The target is an acyl-CoA thioesterase from an Actinomycetes bacterium.

Target sequence: MAFRQLHRVRYVECDMQGVMHNSQYLAVIDDAVDVWTHPVLEQCIASGWDFMVKRADIVWHGPARHADVLQLELDVRRWGTSSFEVGVEAIVLADGLRCVSATVTYVGVDLENRRAAAVPGFVRAHLS

Starting antibody Fv, numbered sequentially along each chain: VH: EVQLVESGGGLVQPGGSLRLSCAASGYTLSSYRMHWVRQAPGKGLEWVGYNNPDNGKTNYNEKFKGRFTISSDKSKNTAYLQMNSLRAEDTAVYYCSRGGVGQGLEYWGQGTLVTVSS VL: DIQMTQSPSSLSASVGDRVTITCRASQAKPLDVAWYQQKPGKAPKLLIYSNALLQTGVPSRFSGSGSGTDFTLTISSLQPEDFATYYCQELVTLPFTFGQGTKVEIK

The two are predicted to dock like this:
């Protein structure tokens, strides 16, 4: 299932030329994943399961500027037993120009024993 | 090779007490929750509860709370089920089982029979 | 508490048949369901966990599916060794309740 979020580029996210800092894209992606996974958050907590970023591969195609609205589309592109890869496409909404593409690899963790843990069925169902 | 072996079952009178043991080998007890599951003769499976050996936290099926205590001893790599105020309906085979978050109950012992009768 | 209701309570089928067992949760919550096989006098054996993940060493004729309140275990081509009682279990919301069981008989 594709998840979509809009993000308005804020003044504090930009450099002196009004261009969004490279590091802010990861923060925006993290927020999008947080919003996407929020409906299952209480069940993740109850089960003692969480997920963490293992790897992020980001490609910047063009800049976003202050007050631009980014449209992010997220989907799971690959499932492992204890991991999943989220594909991210971000465009500047007004002109449709490609801004960022990314692949973020998440790994599930059993918070009680701190080992890799299988992605729960309810998480798979929600993100599929 | 993970192995779980229950012991301590037997015949006990109503109102009596019994402590079951679950000796674990092939892994470190503190790494996983230890569950207890029982099965009355000819009946289905009934979850009793679990203990987290790392931090001592327990969760019980409310049906058994107050009468049954689940615990563990990390130095002996052994989990325990203390059963008090036993009743005839507690007659069952008792299993210990190991399962981690997101894994189901993967390893089971062979079970130990508890018979509560006069 | 979430109750897990299995159906049917028992069934008879021939070798080679496709068998489907269902498990319904009493509440619509995000759930993790496991499936177990138990033969007489033996401990249960885990078949499926996290709704659809096949346990290591379990034949691929077993599969699980479902979400919401309805979960299924499917045996695609029943074998003589599959004569057993099957249980579902919910593993997120305490207490971790088992279904009542489904006895599968050959013939």
């Amino acid at each position: 299932m594709a998840f979509r979020q809009l993000h308005r580029v804020r003044y504090v996210e930009c450099d002196m030329q009004g261009v969004m800092h490279n590091s802010q894209y990861l923060a925006v992606i993290d927020d999008a994943v947080d919003v996407w996974t929020h409906p299952v958050l209480e069940q993740c907590i109850a089960s003692g399961w969480d997920f963490m970023v293992k790897r992020a591969d980001i490609v910047w195609h063009g800049p976003a500027r202050h007050a631009d609205v980014l449209q992010l589309e997220l989907d799971v592109r690959r499932w492992g037993t204890s991991s999943f890869e989220v594909g991210v496409e971000a465009i500047v909404l007004a002109d449709g120009l490609r801004c960022v593409s990314a692949t973020v690899t998440y790994v599930g963790v059993d918070l009680e024993n701190r080992r890799a843990a299988a992605v729960p069925g309810f998480v798979r169902a929600h993100l599929s | 090779e993970v192995q779980l072996v229950e012991s301590g079952g037997g015949l006990v009178q109503p109102g009596g007490s019994l402590r079951l043991s679950c000796a674990a080998s092939g892994y470190t007890l503190s790494s996983y929750r230890m569950h207890w599951v029982r099965q009355a003769p000819g009946k289905g499976l009934e979850w009793v509860g679990y203990n987290n050996p790392d931090n001592g936290k327990t969760n019980y099926n409310e049906k058994f709370k107050g009468r049954f205590t689940i615990s563990s001893d990390k130095s002996k790599n052994t989990a325990y089920l203390q059963m008090n105020s036993l009743r005839a309906e507690d007659t069952a085979v008792y299993y210990c089982s190991r399962g981690g978050v997101g894994q189901g109950l993967e390893y089971w012992g062979q079970g130990t029979l508890v018979t509560v009768s006069s | 508490d979430i109750q897990m209701t299995q159906s049917p309570s028992s069934l008879s089928a021939s070798v080679g048949d496709r068998v489907t067992i269902t498990c319904r949760a009493s509440q619509a919550k995000p759930l993790d369901v496991a499936w177990y096989q138990q033969k007489p006098g033996k401990a249960p054996k885990l078949l499926i966990y996290s709704n659809a993940l096949l346990q290591t060493g379990v034949p691929s004729r077993f599969s699980g599916s479902g979400s919401g309140t309805d979960f299924t275990l499917t045996i695609s081509s029943l074998q003589p060794e599959d004569f057993a009682t099957y249980y579902c279990q919910e593993l997120v919301t305490l207490p971790f309740t088992f279904g009542q069981g489904t006895k599968v008989e050959i013939k």

All structures and binding outcomes here come from computer prediction, and none has been measured experimentally.

## Trial 1: heavy 101, light 31 and 51

Heavy valine 101 to glutamate, light leucine 31 to glutamine and light asparagine 51 to leucine together have a strongly negative predicted effect. In the starting design, our first baseline, heavy Val101 in CDR-H3 nestles against target Ser47, Gly48, Trp49 and Asp110. The variant cannot be placed reliably on the target. Glutamate may be repelled by Asp110, though the light edits could also contribute.

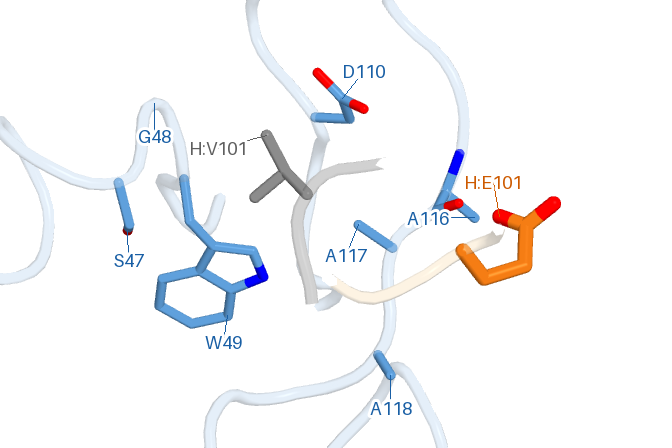
Heavy valine 101 to glutamate is overlaid near target Trp49 and Asp110, with the old side chain gray, the new one orange and target residues blue. Each close-up shows one of several predicted models, with close polar atoms joined by dashes; only those that persist from model to model count as bonds in the text.

## Trial 2: heavy 54 and 101, light 30

With heavy aspartate 54 to glutamate, heavy valine 101 to threonine and light proline 30 to leucine, the predicted effect is strongly negative. No dependable pose emerges. Threonine makes the contact with target Trp49 more polar, while leucine frees the backbone where light Pro30 meets target Gln43 and Phe122. Either could be costly.

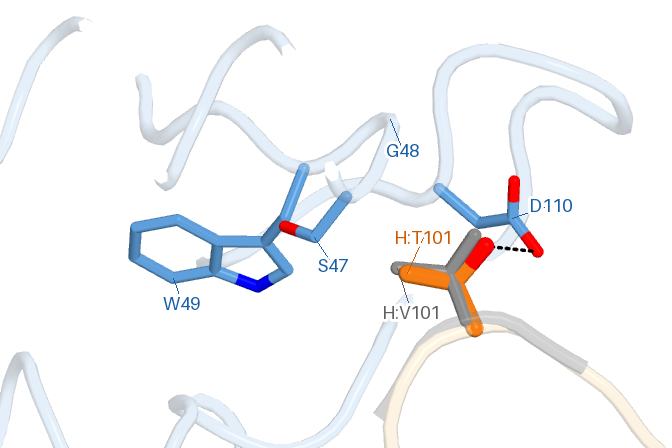
Heavy valine 101 to threonine is shown with target Ser47, Gly48, Trp49 and Asp110.

## Trial 3: heavy 101, light 30

Changing heavy valine 101 to tyrosine and light proline 30 to methionine has a negative predicted effect. Methionine keeps proline's contacts and adds target Val40. Tyrosine leaves target Trp49 and lies along Asp110, Asn113, Arg115 and Ala117, suggesting that its ring is too bulky for valine's site. Heavy Ser31 also loses its hydrogen bond to target Asn113.

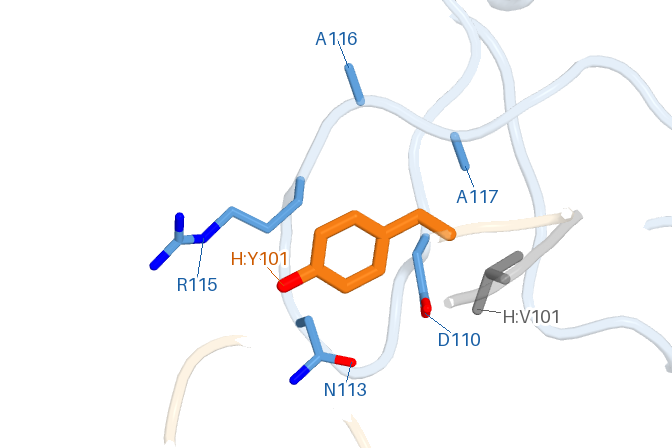
Heavy valine 101 to tyrosine is shown in the variant's pose with target Asp110, Asn113 and Arg115.

## Trial 4: light 30, 50 and 53

This trial changes light proline 30 to asparagine, serine 50 to threonine and leucine 53 to phenylalanine, and the predicted effect is strongly negative. Ser50 and Leu53 only graze the target in the baseline, whereas Pro30 rests on target Phe122. A flexible, polar asparagine may suit that ring poorly, but without a trustworthy pose the cause stays open.

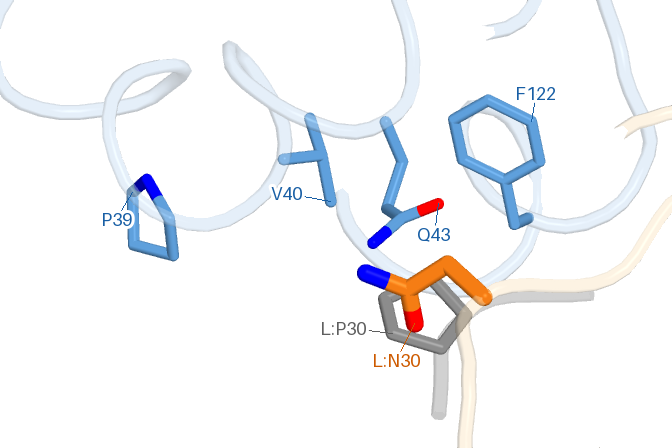
Light proline 30 to asparagine is shown with target Val40, Gln43 and Phe122.

## Trial 5: heavy 54, light 32

For heavy aspartate 54 to lysine with light aspartate 32 to asparagine, the predicted effect is positive. Heavy Asp54 has no stable contact, but lysine hydrogen-bonds to the backbone of target Glu112. Light Asn32 retains aspartate's contacts with target Pro120 and Gly121 while losing those with Phe122. Removing negative charge near Glu112 plausibly helps, although neither edit is tested alone. Both enter the baseline.

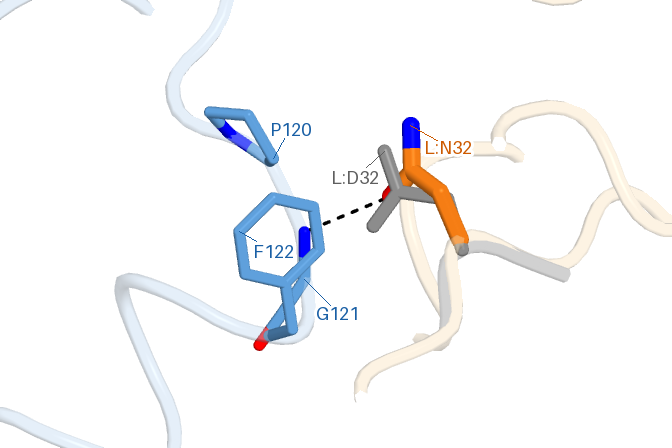
Light aspartate 32 to asparagine is shown with target Pro120, Gly121 and Phe122.

## Trial 6: heavy 31, light 51 and 93

Heavy serine 31 to aspartate, light asparagine 51 to aspartate and light threonine 93 to tyrosine give a positive predicted effect. Heavy Asp31 turns serine's hydrogen bond with target Arg115 into a salt bridge. Light Tyr93 hydrogen-bonds to target Gln43, which the shorter threonine only brushes, and light 51 still sits against target Gly121. Charge pairing and longer reach are both plausible explanations. All three edits carry forward.

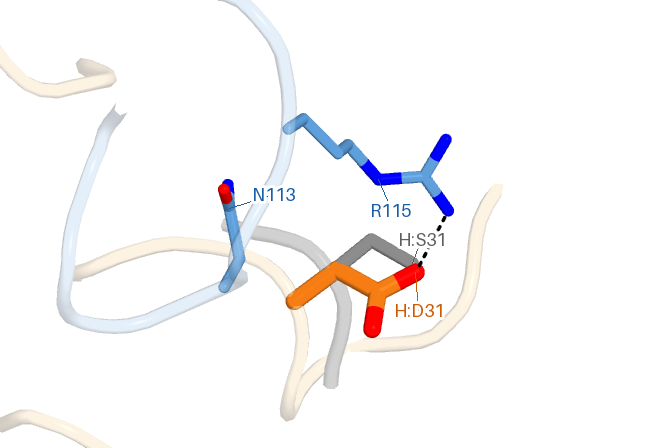
Heavy serine 31 to aspartate is shown with target Asn113 and Arg115.

## Trial 7: light 92 and 93

When light valine 92 to leucine accompanies light tyrosine 93 to alanine, the predicted effect is negative. Leucine keeps valine's packing against target Gln43 and Phe122, but alanine cannot replace tyrosine's contact with Gln43. Light Leu31 also loses a backbone hydrogen bond to Phe122. The missing tyrosine side chain is a likely, though unproven, cause.

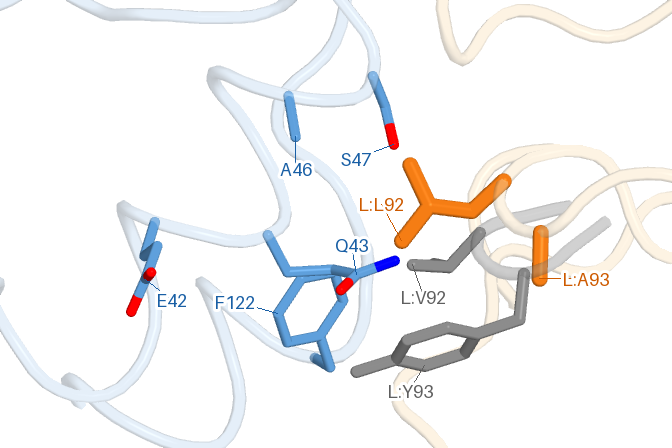
Light valine 92 to leucine and tyrosine 93 to alanine are shown with target Gln43, Ala46 and Phe122.

## Trial 8: heavy 32 and 101, light 49

Heavy tyrosine 32 to asparagine, heavy valine 101 to asparagine and light tyrosine 49 to tryptophan produce a large negative predicted effect. The variant has no convincing pose. Asparagine puts a polar amide where valine meets target Trp49, and tryptophan may crowd target Ala118, on which light framework Tyr49 rests. The edits' contributions cannot be separated.

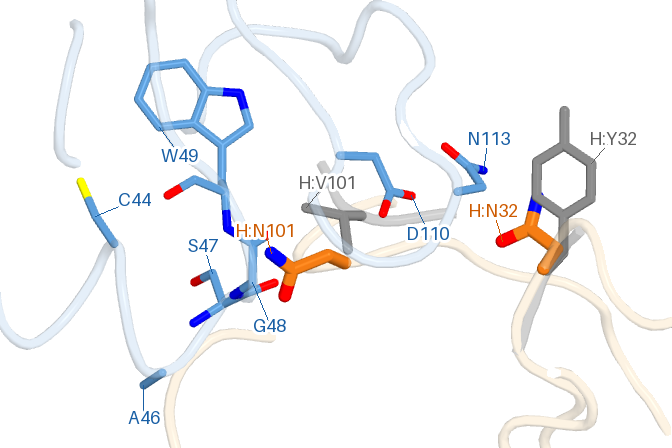
Heavy valine 101 to asparagine and tyrosine 32 to asparagine are overlaid near target Trp49, Asp110 and Asn113.

## Trial 9: heavy 55

On its own, heavy asparagine 55 to threonine has an essentially neutral predicted effect. Neither side chain touches the target consistently here, which probably explains the tolerance. The baseline keeps asparagine.

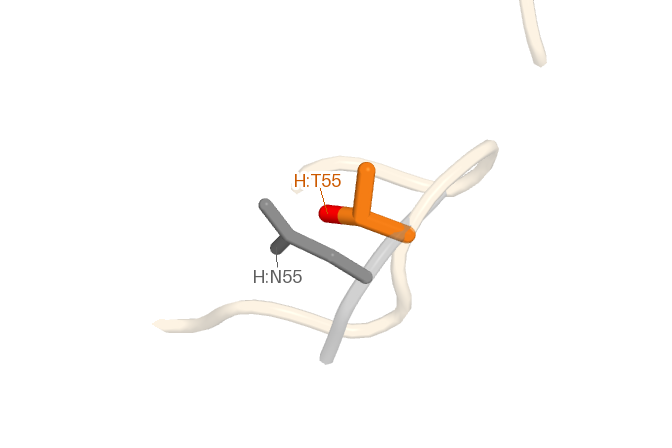
Heavy asparagine 55 to threonine is shown with no target residue close enough to draw.

## Trial 10: heavy 103

The single edit heavy glutamine 103 to glutamate has a positive predicted effect. Glutamine makes no lasting contact, whereas glutamate packs against target Ala118 and hydrogen-bonds to its backbone. A carboxylate is a good acceptor for a backbone NH, which may explain part of the gain. Heavy Ser30 and Lys54 also gain hydrogen bonds with target Asn113, while heavy Val101 loses one with Asp110. Glu103 joins the baseline.

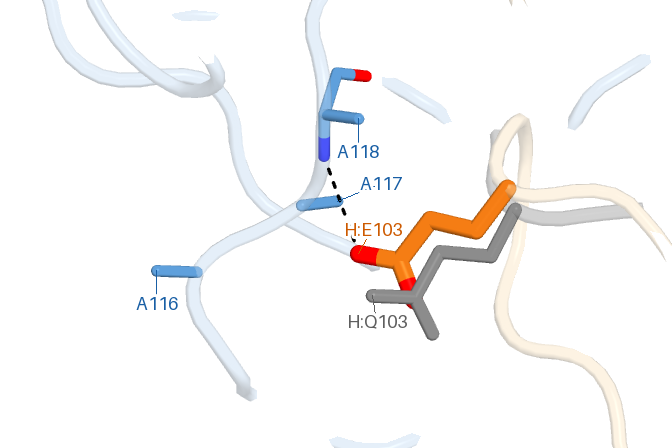
Heavy glutamine 103 to glutamate is shown with target Ala116, Ala117 and Ala118.

## Trial 11: heavy 30, 52 and 101

Combining heavy serine 30 to threonine, asparagine 52 to aspartate and valine 101 to leucine gives a strongly negative predicted effect. In the baseline, Ser30 bonds to target Asn113, Asn52 bonds to target Glu112 and Asn113, and Val101 touches target Trp49. The variant's placement is too uncertain to show which contact suffers.

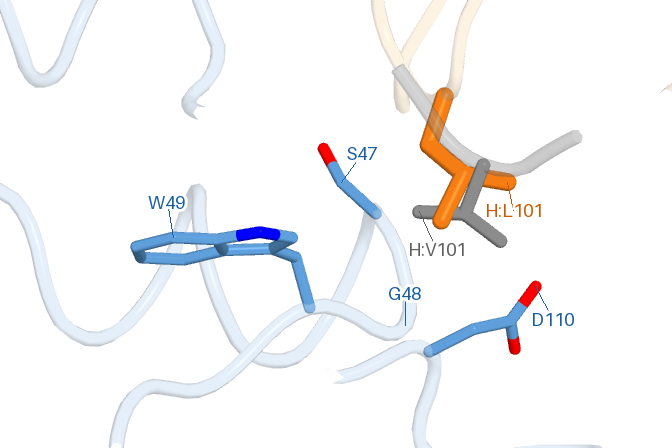
Heavy valine 101 to leucine is shown with target Ser47, Gly48, Trp49 and Asp110.

## Trial 12: heavy 52

With heavy asparagine 52 to aspartate alone, the predicted effect is strongly negative. Again no reliable pose forms. Asparagine's amide can donate a hydrogen bond to target Glu112, whereas aspartate lacks that donor and probably repels the glutamate. This edit is enough to account for the previous trial's result.

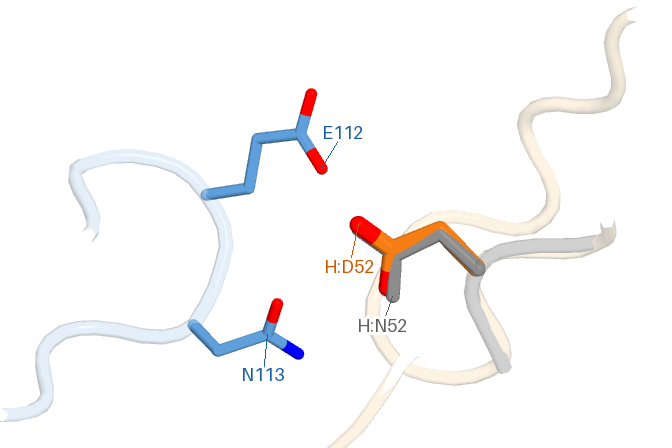
Heavy asparagine 52 to aspartate is overlaid near target Glu112 and Asn113.

## Trial 13: light 93

Light tyrosine 93 to phenylalanine leaves predicted binding about unchanged. Tyrosine now hydrogen-bonds to target Glu42 and Gln43 and leans on Ala46, while phenylalanine packs against all three. The ring therefore seems to matter more than the hydroxyl. Heavy Glu103 loses its bond to target Ala118, so that bond may be dispensable too. Tyrosine stays.

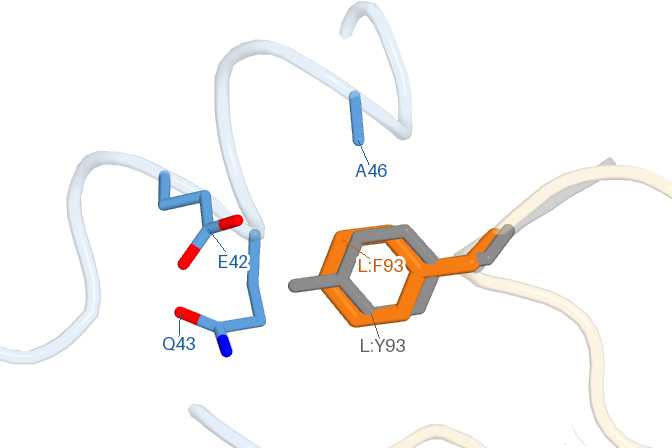
Light tyrosine 93 to phenylalanine is shown with target Glu42, Gln43 and Ala46.

## Trial 14: heavy 101, light 52 and 94

For heavy valine 101 to leucine, light alanine 52 to threonine and light leucine 94 to lysine, the predicted effect is positive. Leucine keeps valine's contacts with target Ser47, Trp49 and Asp110, perhaps filling the space better. Light Thr52 and Lys94 newly skim target Arg124 and Ala46, respectively. Heavy Arg33 gains a salt bridge with Asp110, while heavy Ser30 loses its bond to target Asn113. No single edit can claim the gain, and all three enter the baseline.

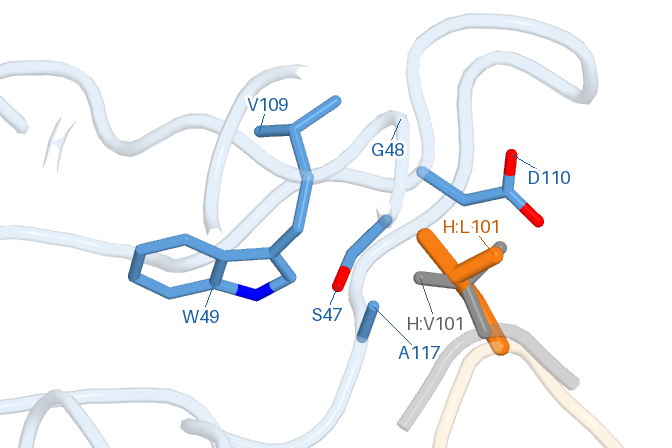
Heavy valine 101 to leucine is shown with target Ser47, Trp49, Val109 and Asp110.

## Trial 15: heavy 30 and 33

Heavy serine 30 to leucine with heavy arginine 33 to isoleucine has a strongly negative predicted effect. The variant finds no credible pose. Ser30 only grazes target Asn113, but Arg33 forms salt bridges with target Asp110 and Glu112. Isoleucine can make neither, so that edit is the likelier cause.

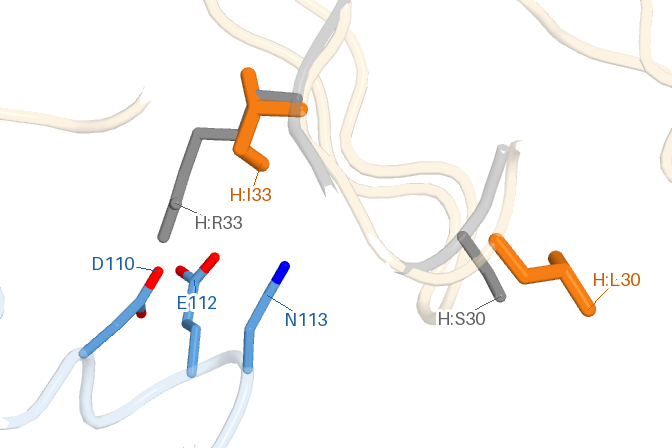
Heavy arginine 33 to isoleucine and serine 30 to leucine are overlaid near target Asp110, Glu112 and Asn113.

## What the predictions favor

The best design comes from trial 14 and is predicted to bind far better than the start, with a confidently modelled interface. It carries heavy Asp31, Lys54, Leu101 and Glu103, and light Asn32, Asp51, Thr52, Tyr93 and Lys94.

Final sequence: VH: EVQLVESGGGLVQPGGSLRLSCAASGYTLSDYRMHWVRQAPGKGLEWVGYNNPKNGKTNYNEKFKGRFTISSDKSKNTAYLQMNSLRAEDTAVYYCSRGGLGEGLEYWGQGTLVTVSS VL: DIQMTQSPSSLSASVGDRVTITCRASQAKPLNVAWYQQKPGKAPKLLIYSDTLLQTGVPSRFSGSGSGTDFTLTISSLQPEDFATYYCQELVYKPFTFGQGTKVEIK

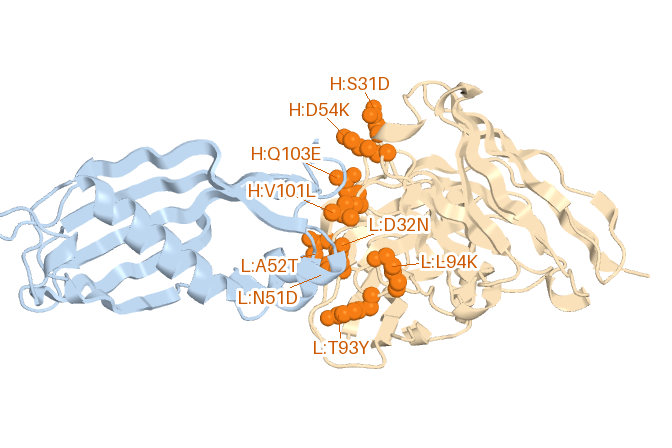
The final complex shows the target in pale blue, the binder in pale orange and side chains that differ from the start as orange spheres.

Around target Asp110, Glu112 and Asn113, the predictions favor positive charges and hydrogen-bond donors: heavy Arg33, Asn52, Lys54 and Lys57. Acidic side chains fit at heavy 31, opposite target Arg115, and at heavy 103, beside the backbone of target Ala118. Against target Trp49, heavy 101 appears to need a medium aliphatic side chain, valine or leucine.

On the light chain, the favored arrangement keeps Pro30 and Val92 against target Phe122, with Asn32 and Ser50 bonding to the target backbone at Gly121 and Val119. An aromatic ring at light 93 covers target Glu42, Gln43 and Ala46.

The clearest edit to avoid is aspartate at heavy 52. Losing heavy Arg33, replacing light Pro30, shrinking light 93, and putting polar or aromatic residues at heavy 101 also look unfavorable, though that evidence comes only from combined edits.